# Mutating a nanobody against cell division protein FtsZ

This site on cell division protein FtsZ poses a mixed chemical problem. Its strands and loops place aromatic and aliphatic side chains, which favor burial, next to charged and polar groups, which need water or a hydrogen-bonding partner. A binder has to cover the first kind without stranding the second.

The target sequence, which may be only part of the protein, is: MIAHHYGTDSIPRKDVKPGTFIKYKDRTYLASANVSNGLHVNTVYEKTMIKSDKIEVYLNQYGKPLMRNGDI

The starting nanobody is: QVQLQESGGGLVQAGGSLRLSCAASGNIRFIPISGWYRQAPGKEREFVASIDFTGGTDYADSVKGRFTISRDNAKNTVYLQMNSLKPEDTAVYYCAVLAILRDNPGALYKYWGQGTQVTVSS

This is the structural model for those sequences.
């Protein structure tokens, strides 16, 4: 089944849990770790760290961050 | 485990077209991101194109307007349509995916295909 999302929302970086689907620079990443110096995210080839105060996350059907555990 | 099988490579004259396929098989729950990468002899592997679960696509500047990535989710297959091929497109093309497996949904796995040779003659 194709993954489903219900739009996006901008939330504080501190609230982004590992396993969240995020949108960054018009690309989809998966959050892997959220540590004091940033949010680690990755795609197939690229790994990067985001230090922005707000993170754009995809939403599930309940308007909450779309998570690979529970939503997929 | 997941296996990726590329096909569709070969020898083509400049200006020609090829369509690469990458079929994913195995214990797959979901593939949020797929992509194509290429490596010419003596050079580093470079990004070519990607497609995500929303249908969003991205391309390297060198292939924009000439290459199109697409997918068939029923077949777990991603495609790369390559038009207006140039000798500088000569490389081994690899597909790659981020995968979530059925029996370990808490982990994210990266898989690469074996590669398929594309040779563009002048």
């Amino acid at each position: 089944m194709i993954a489903h999302h219900y739009g996006t929302d901008s939330i504080p970086r501190k609230d982004v849990k590992p396993g969240t689907f995020i949108k960054y620079k018009d690309r989809t990443y998966l959050a892997s770790a959220n540590v004091s110096n940033g949010l680690h995210v990755n795609t197939v080839y690229e790994k990067t760290m985001i230090k922005s105060d707000k993170i754009e996350v995809y939403l599930n059907q309940y308007g909450k961050p779309l998570m690979r555990n529970g939503d997929i | 485990q997941v296996q990726l099988q590329e096909s569709g490579g070969g020898l083509v004259q400049a200006g020609g077209s090829l369509r690469l396929s990458c079929a994913a098989s195995g214990n797959i729950r979901f593939i949020p991101i797929s992509g194509w990468y290429r490596q010419a002899p003596g050079k580093e592997r470079e990004f070519v194109a990607s497609i995500d679960f929303t249908g969003g696509t991205d391309y390297a500047d060198s292939v924009k307007g000439r290459f199109t990535i697409s997918r068939d989710n029923a077949k777990n297959t991603v495609y790369l349509q390559m038009n207006s091929l140039k000798p500088e497109d000569t490389a081994v093309y690899y597909c790659a995916v981020l995968a979530i497996l059925r029996d370990n949904p808490g982990a994210l796995y990266k898989y690469w295909g074996q590669g398929t040779q594309v040779t563009v003659s002048s």

All structures and outcomes here come from computational prediction, so real binding may differ. Numbering is sequential along each chain and follows no antibody scheme. Each variant is compared with the parent sequence, meaning the best design so far.

## Leu98 to Phe

Once Leu98 is mutated to Phe, the predicted interaction with the target is undermined. In the parent, this CDR3 leucine rests against target Thr43 and Val44. The variant has no reliable pose, so crowding by the larger ring is only a possibility.

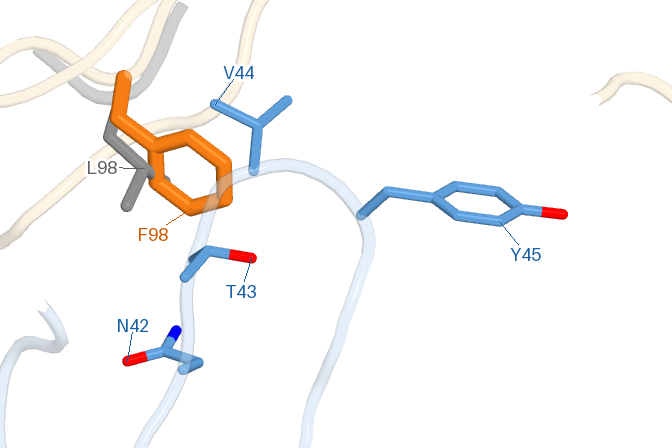
Leu98 to Phe, overlaid on the parent pose near target Thr43 and Val44, with the old side chain gray, the new one orange and target residues blue. These views use one predicted model apiece and draw its polar contacts as dashes; the text follows the consensus of the predictions, so the two can differ.

## Gly106 to Asn

Modelling Gly106 to Asn gives essentially unaltered binding. The CDR3 backbone here keeps its hydrogen bond to target Arg68, and the new amide adds one to target Asn69. That bond may only repay the cost of taking the amide out of water. The parent keeps Gly106.

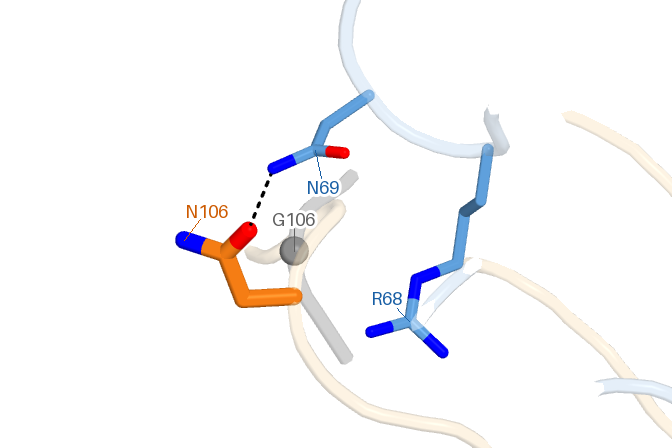
Gly106 to Asn beside target Arg68 and Asn69.

## Leu108 to Ile

With Leu108 changed to Ile, binding is expected to stay level with the parent. Either isomer at this CDR3 position lies against target Leu30, so moving the branch point seems to matter little. Leucine stays.

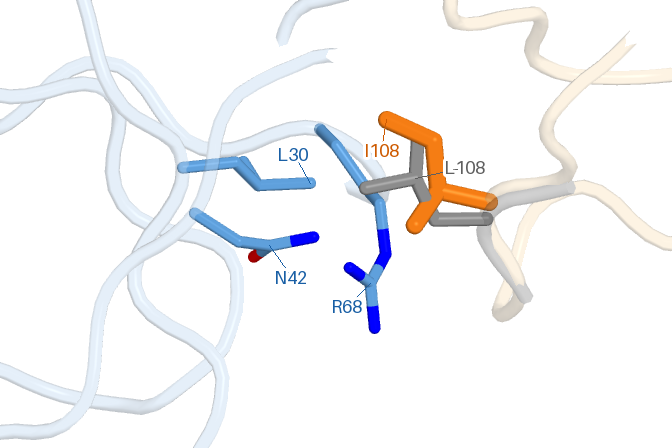
Leu108 to Ile among target Leu30, Asn42 and Arg68.

## Leu98 to Val

In terms of predicted binding, Leu98 to Val is a step backward. No dependable pose emerges to show what becomes of the packing on target Thr43 and Val44. Since both a larger and a smaller hydrophobic residue fare worse, leucine's particular reach and shape probably matter.

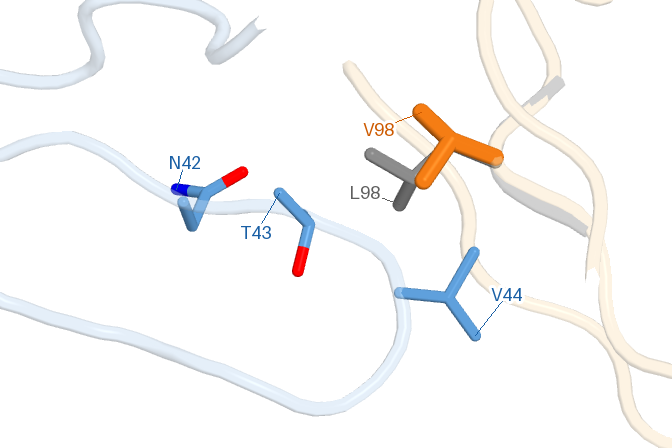
Leu98 to Val near target Asn42, Thr43 and Val44.

## Ala107 to Gly

Once Ala107 becomes Gly, the modelled interaction is preserved. Both residues only graze target Arg68, suggesting that this CDR3 methyl group contributes little. The parent is unchanged.

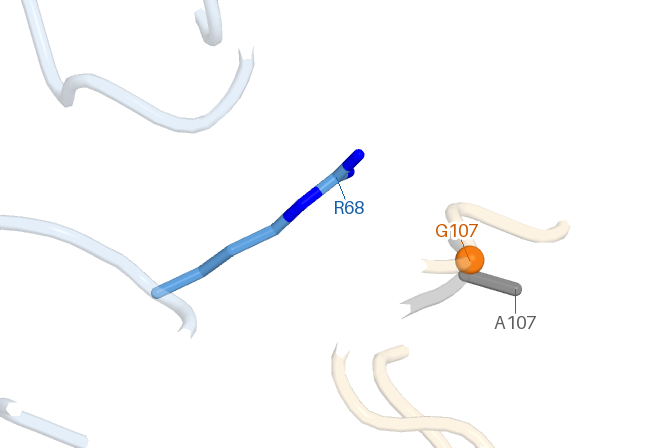
Ala107 to Gly next to target Arg68.

## Gly106 to Pro

The prediction for Gly106 to Pro is impaired binding. Glycine and asparagine both make the backbone hydrogen bond to target Arg68, whereas the proline variant cannot be placed with confidence. Proline restricts backbone angles and lacks an amide hydrogen, so it may prevent the loop from taking the shape that bond requires.

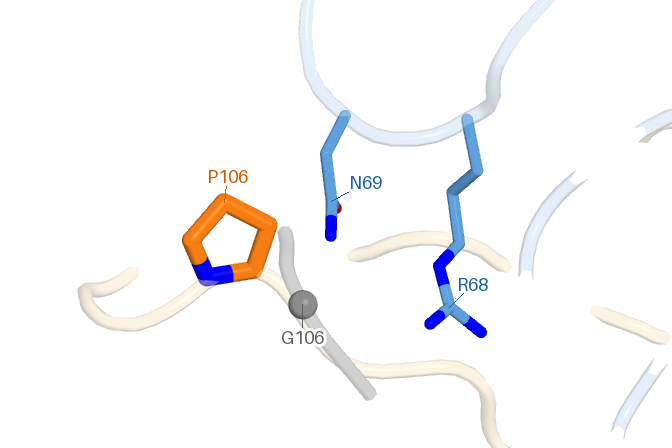
Gly106 to Pro by target Arg68 and Asn69.

## Leu108 to Ser

With Leu108 mutated to Ser, binding is expected to increase greatly, and this variant becomes the parent. Position 108 gives up its packing on target Leu30 and forms a hydrogen bond to target Arg68. Binder Leu98 leaves target Thr43 and Val44 to cover Leu30 instead.

Farther off, binder Phe30 trades target Phe21 for Met1, and binder Asp58 now packs against target Arg27. The likely lesson is that a small polar residue both satisfies Arg68 and leaves room for Leu98, which neither leucine nor isoleucine seems to do.

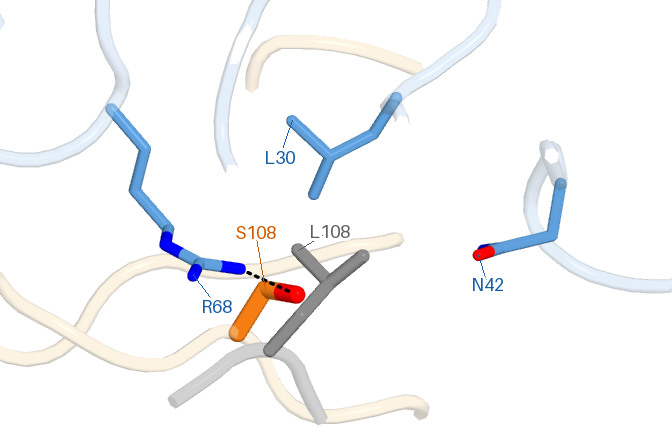
Leu108 to Ser among target Leu30, Asn42 and Arg68.

## Asp52 to Phe

For predicted binding, Asp52 to Phe is a large step backward. The CDR2 aspartate touches target Thr28 and hydrogen-bonds to it. Phenylalanine lies against target Arg27 and Thr28 but cannot make that bond, and binder Phe30 loses target Met1. Nonpolar contact is apparently a poor substitute for a polar partner here.

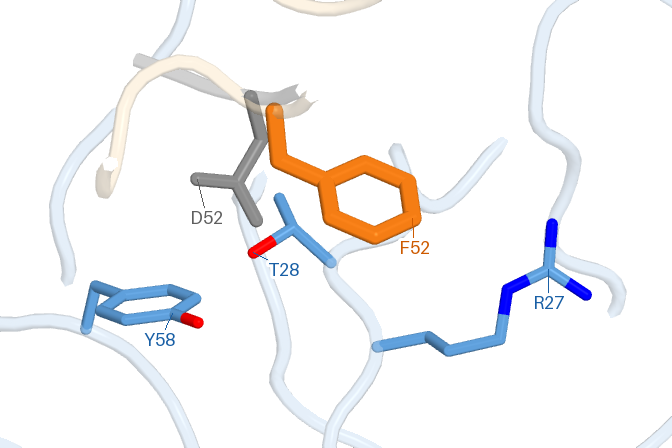
Asp52 to Phe with target Arg27, Thr28 and Tyr58.

## Phe30 to Thr

Once Phe30 is replaced by Thr, the computed interaction is strengthened, and the mutation is carried forward. In CDR1, the phenylalanine contacts target Met1 and Ile72, while threonine keeps only Ile72.

Elsewhere, binder Ile33 moves from target Val44 to Tyr29, and binder Lys110 loses its hydrogen bond to the Val44 backbone. In the framework, binder Tyr37 gains target Glu46 and binder Arg45 gains target Tyr45. The smaller residue may let the whole nanobody seat better.

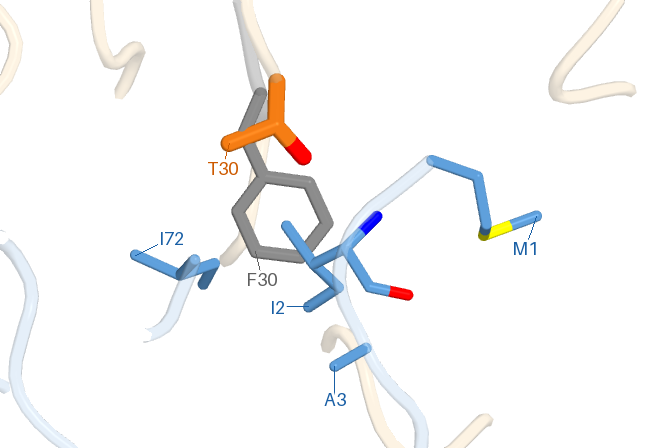
Phe30 to Thr near target Met1, Ile2, Ala3 and Ile72.

## Asp58 to Ala

Modelling Asp58 to Ala gives improved binding, so this variant is the new parent. The CDR2 salt bridge to target Arg27 disappears, but alanine still packs on that arginine, and binder Phe53 gains target His4. Exposed salt bridges often barely repay their desolvation cost, and removing this one may free CDR2 to settle.

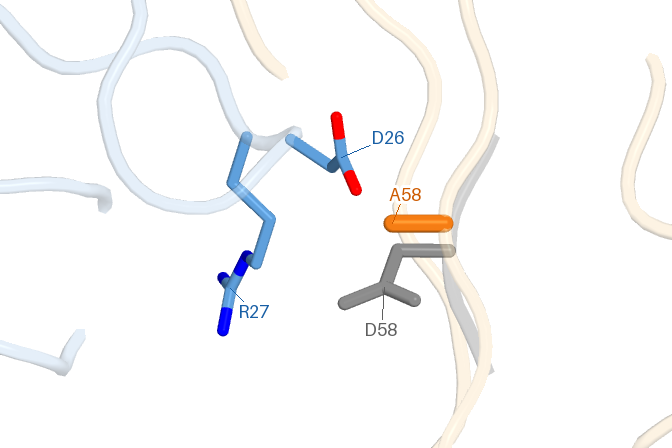
Asp58 to Ala beside target Asp26 and Arg27.

## Thr54 to Ile

With Thr54 changed to Ile, binding is expected to fall sharply. Both CDR2 residues contact target His5 and Tyr58, but the pose shifts. Binder Phe53 loses target Phe21 and Ile72, and binder Thr30 swaps Ile72 for a hydrogen bond to the target Ile2 backbone. Binder Ile31 and Asn76 pick up target Met1. Isoleucine's extra bulk plausibly levers Phe53 away from its partners, a loss that the new contacts do not offset.

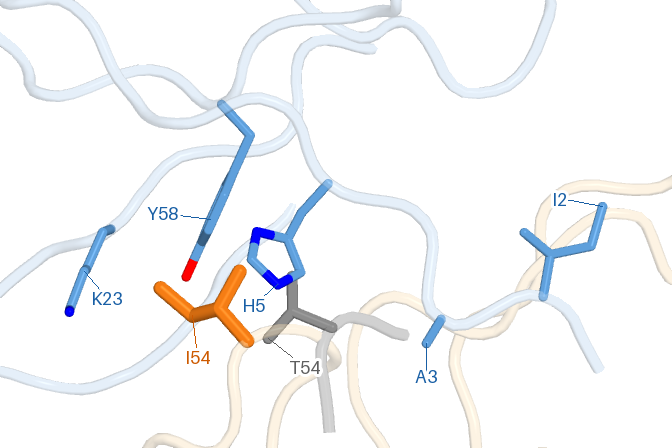
Thr54 to Ile with target Ile2, Ala3, His5, Lys23 and Tyr58.

## Phe53 to Arg

In predicted binding, Phe53 to Arg is a major setback. This CDR2 ring sits among target His4, Phe21, Tyr58, Leu66 and Ile72, a largely aromatic and aliphatic patch. The variant yields no trustworthy pose, but burying a positive charge there would probably be costly.

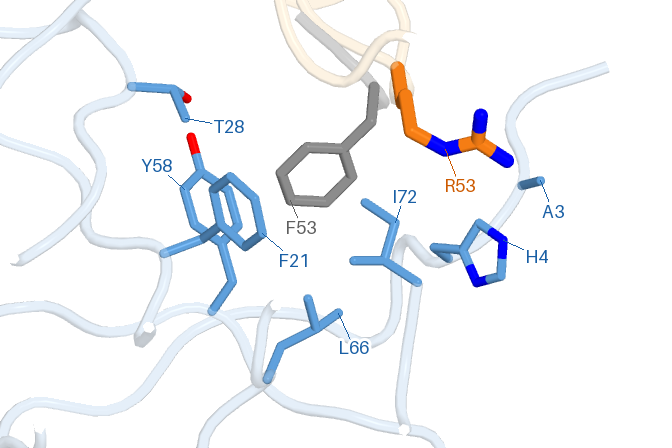
Phe53 to Arg, overlaid on the parent pose among target His4, Phe21, Tyr58, Leu66 and Ile72.

## Asp52 to Val

Once Asp52 becomes Val, the modelled interaction is severely undermined. The nanobody adopts a different pose, with valine against target Phe21 and Arg68 and away from Thr28. Valine and phenylalanine differ greatly in size yet both do badly, which points to the lost hydrogen bond as the shared cause.

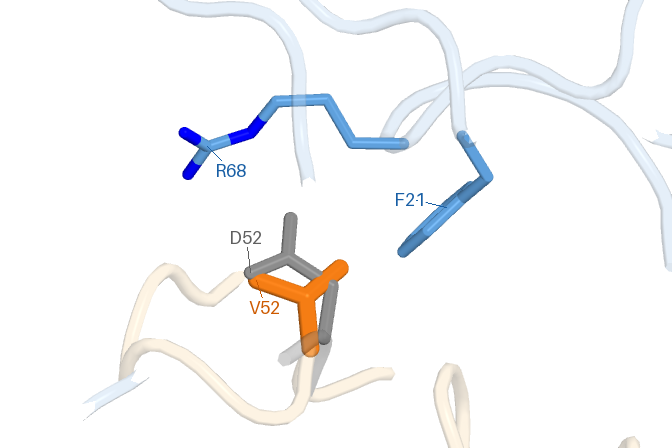
Asp52 to Val near target Phe21 and Arg68, with the parent binder overlaid on the new pose.

## Tyr111 to Glu

The prediction for Tyr111 to Glu is weaker binding. The CDR3 tyrosine only brushes target Val44, and glutamate makes no persistent contact. Binder Pro32 gains target Ile72, while binder Arg45 loses target Tyr45. The effect may be indirect, with the tyrosine helping to support the loop.

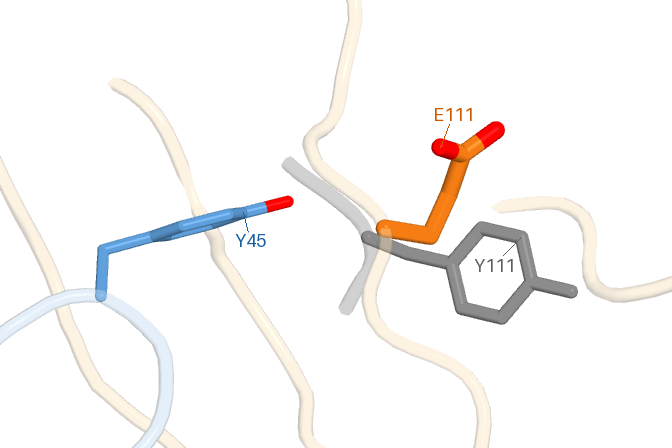
Tyr111 to Glu with target Tyr45.

## Ala107 to Tyr

With Ala107 mutated to Tyr, binding is expected to remain about level. Even this large ring hardly meets target Arg68, although binder Pro32 gains target Ile72. Glycine, alanine and tyrosine behave alike, so the position probably faces mostly solvent. Alanine stays.

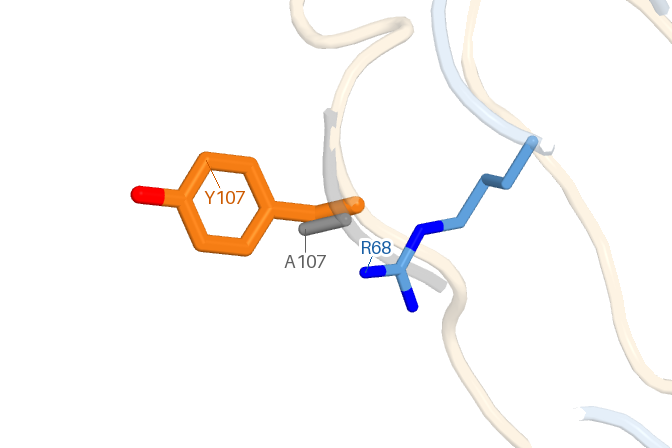
Ala107 to Tyr next to target Arg68.

## Ser50 to Asn

In terms of predicted binding, Ser50 to Asn is a loss relative to the parent. The CDR2 serine skims target Arg27, and asparagine skims Arg27 and Thr43. Binder Ile33, Phe47 and Phe53 gain target Thr43, Glu46 and Thr28 respectively, but binder Arg45 again loses target Tyr45. The contacts do not clearly explain the result.

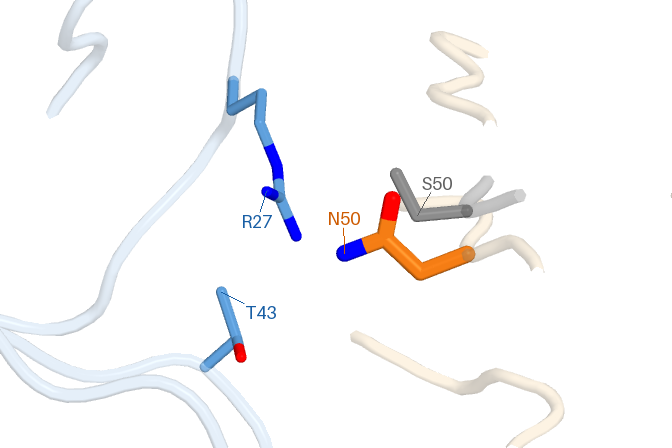
Ser50 to Asn near target Arg27 and Thr43.

## The resulting design

The best design overall combines Leu108 to Ser, Phe30 to Thr and Asp58 to Ala. Its predicted binding is far better than that of the starting nanobody, and its interface is modelled with confidence.

Its sequence is: QVQLQESGGGLVQAGGSLRLSCAASGNIRTIPISGWYRQAPGKEREFVASIDFTGGTAYADSVKGRFTISRDNAKNTVYLQMNSLKPEDTAVYYCAVLAILRDNPGASYKYWGQGTQVTVSS

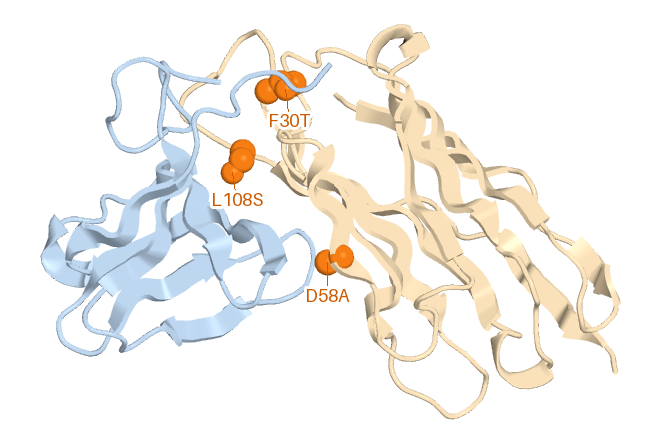
The whole final complex, with the target pale blue, the binder pale orange and the side chains that differ from the start as orange spheres.

## What this target wants from a binder

In CDR2, the predictions favor an aromatic ring at position 53 for the patch around target Phe21, Tyr58 and Leu66. They favor a hydrogen-bonding residue such as Asp52 opposite target Thr28, and a compact Thr54 beside the ring.

In CDR3, they favor a small polar residue at 108 and a backbone at 106 that can both bond to target Arg68, with Leu98 covering target Leu30. Position 107 is permissive. Smaller side chains are preferred at binder positions 30 and 58, even at the cost of a salt bridge. Framework Tyr37, Arg45 and Trp112 complete the modelled interface around target Tyr45, though none is mutated here.

The predictions argue against hydrophobic residues at 52, a positive charge at 53, added bulk at 50 or 54, resizing Leu98, proline at 106 and glutamate at 111.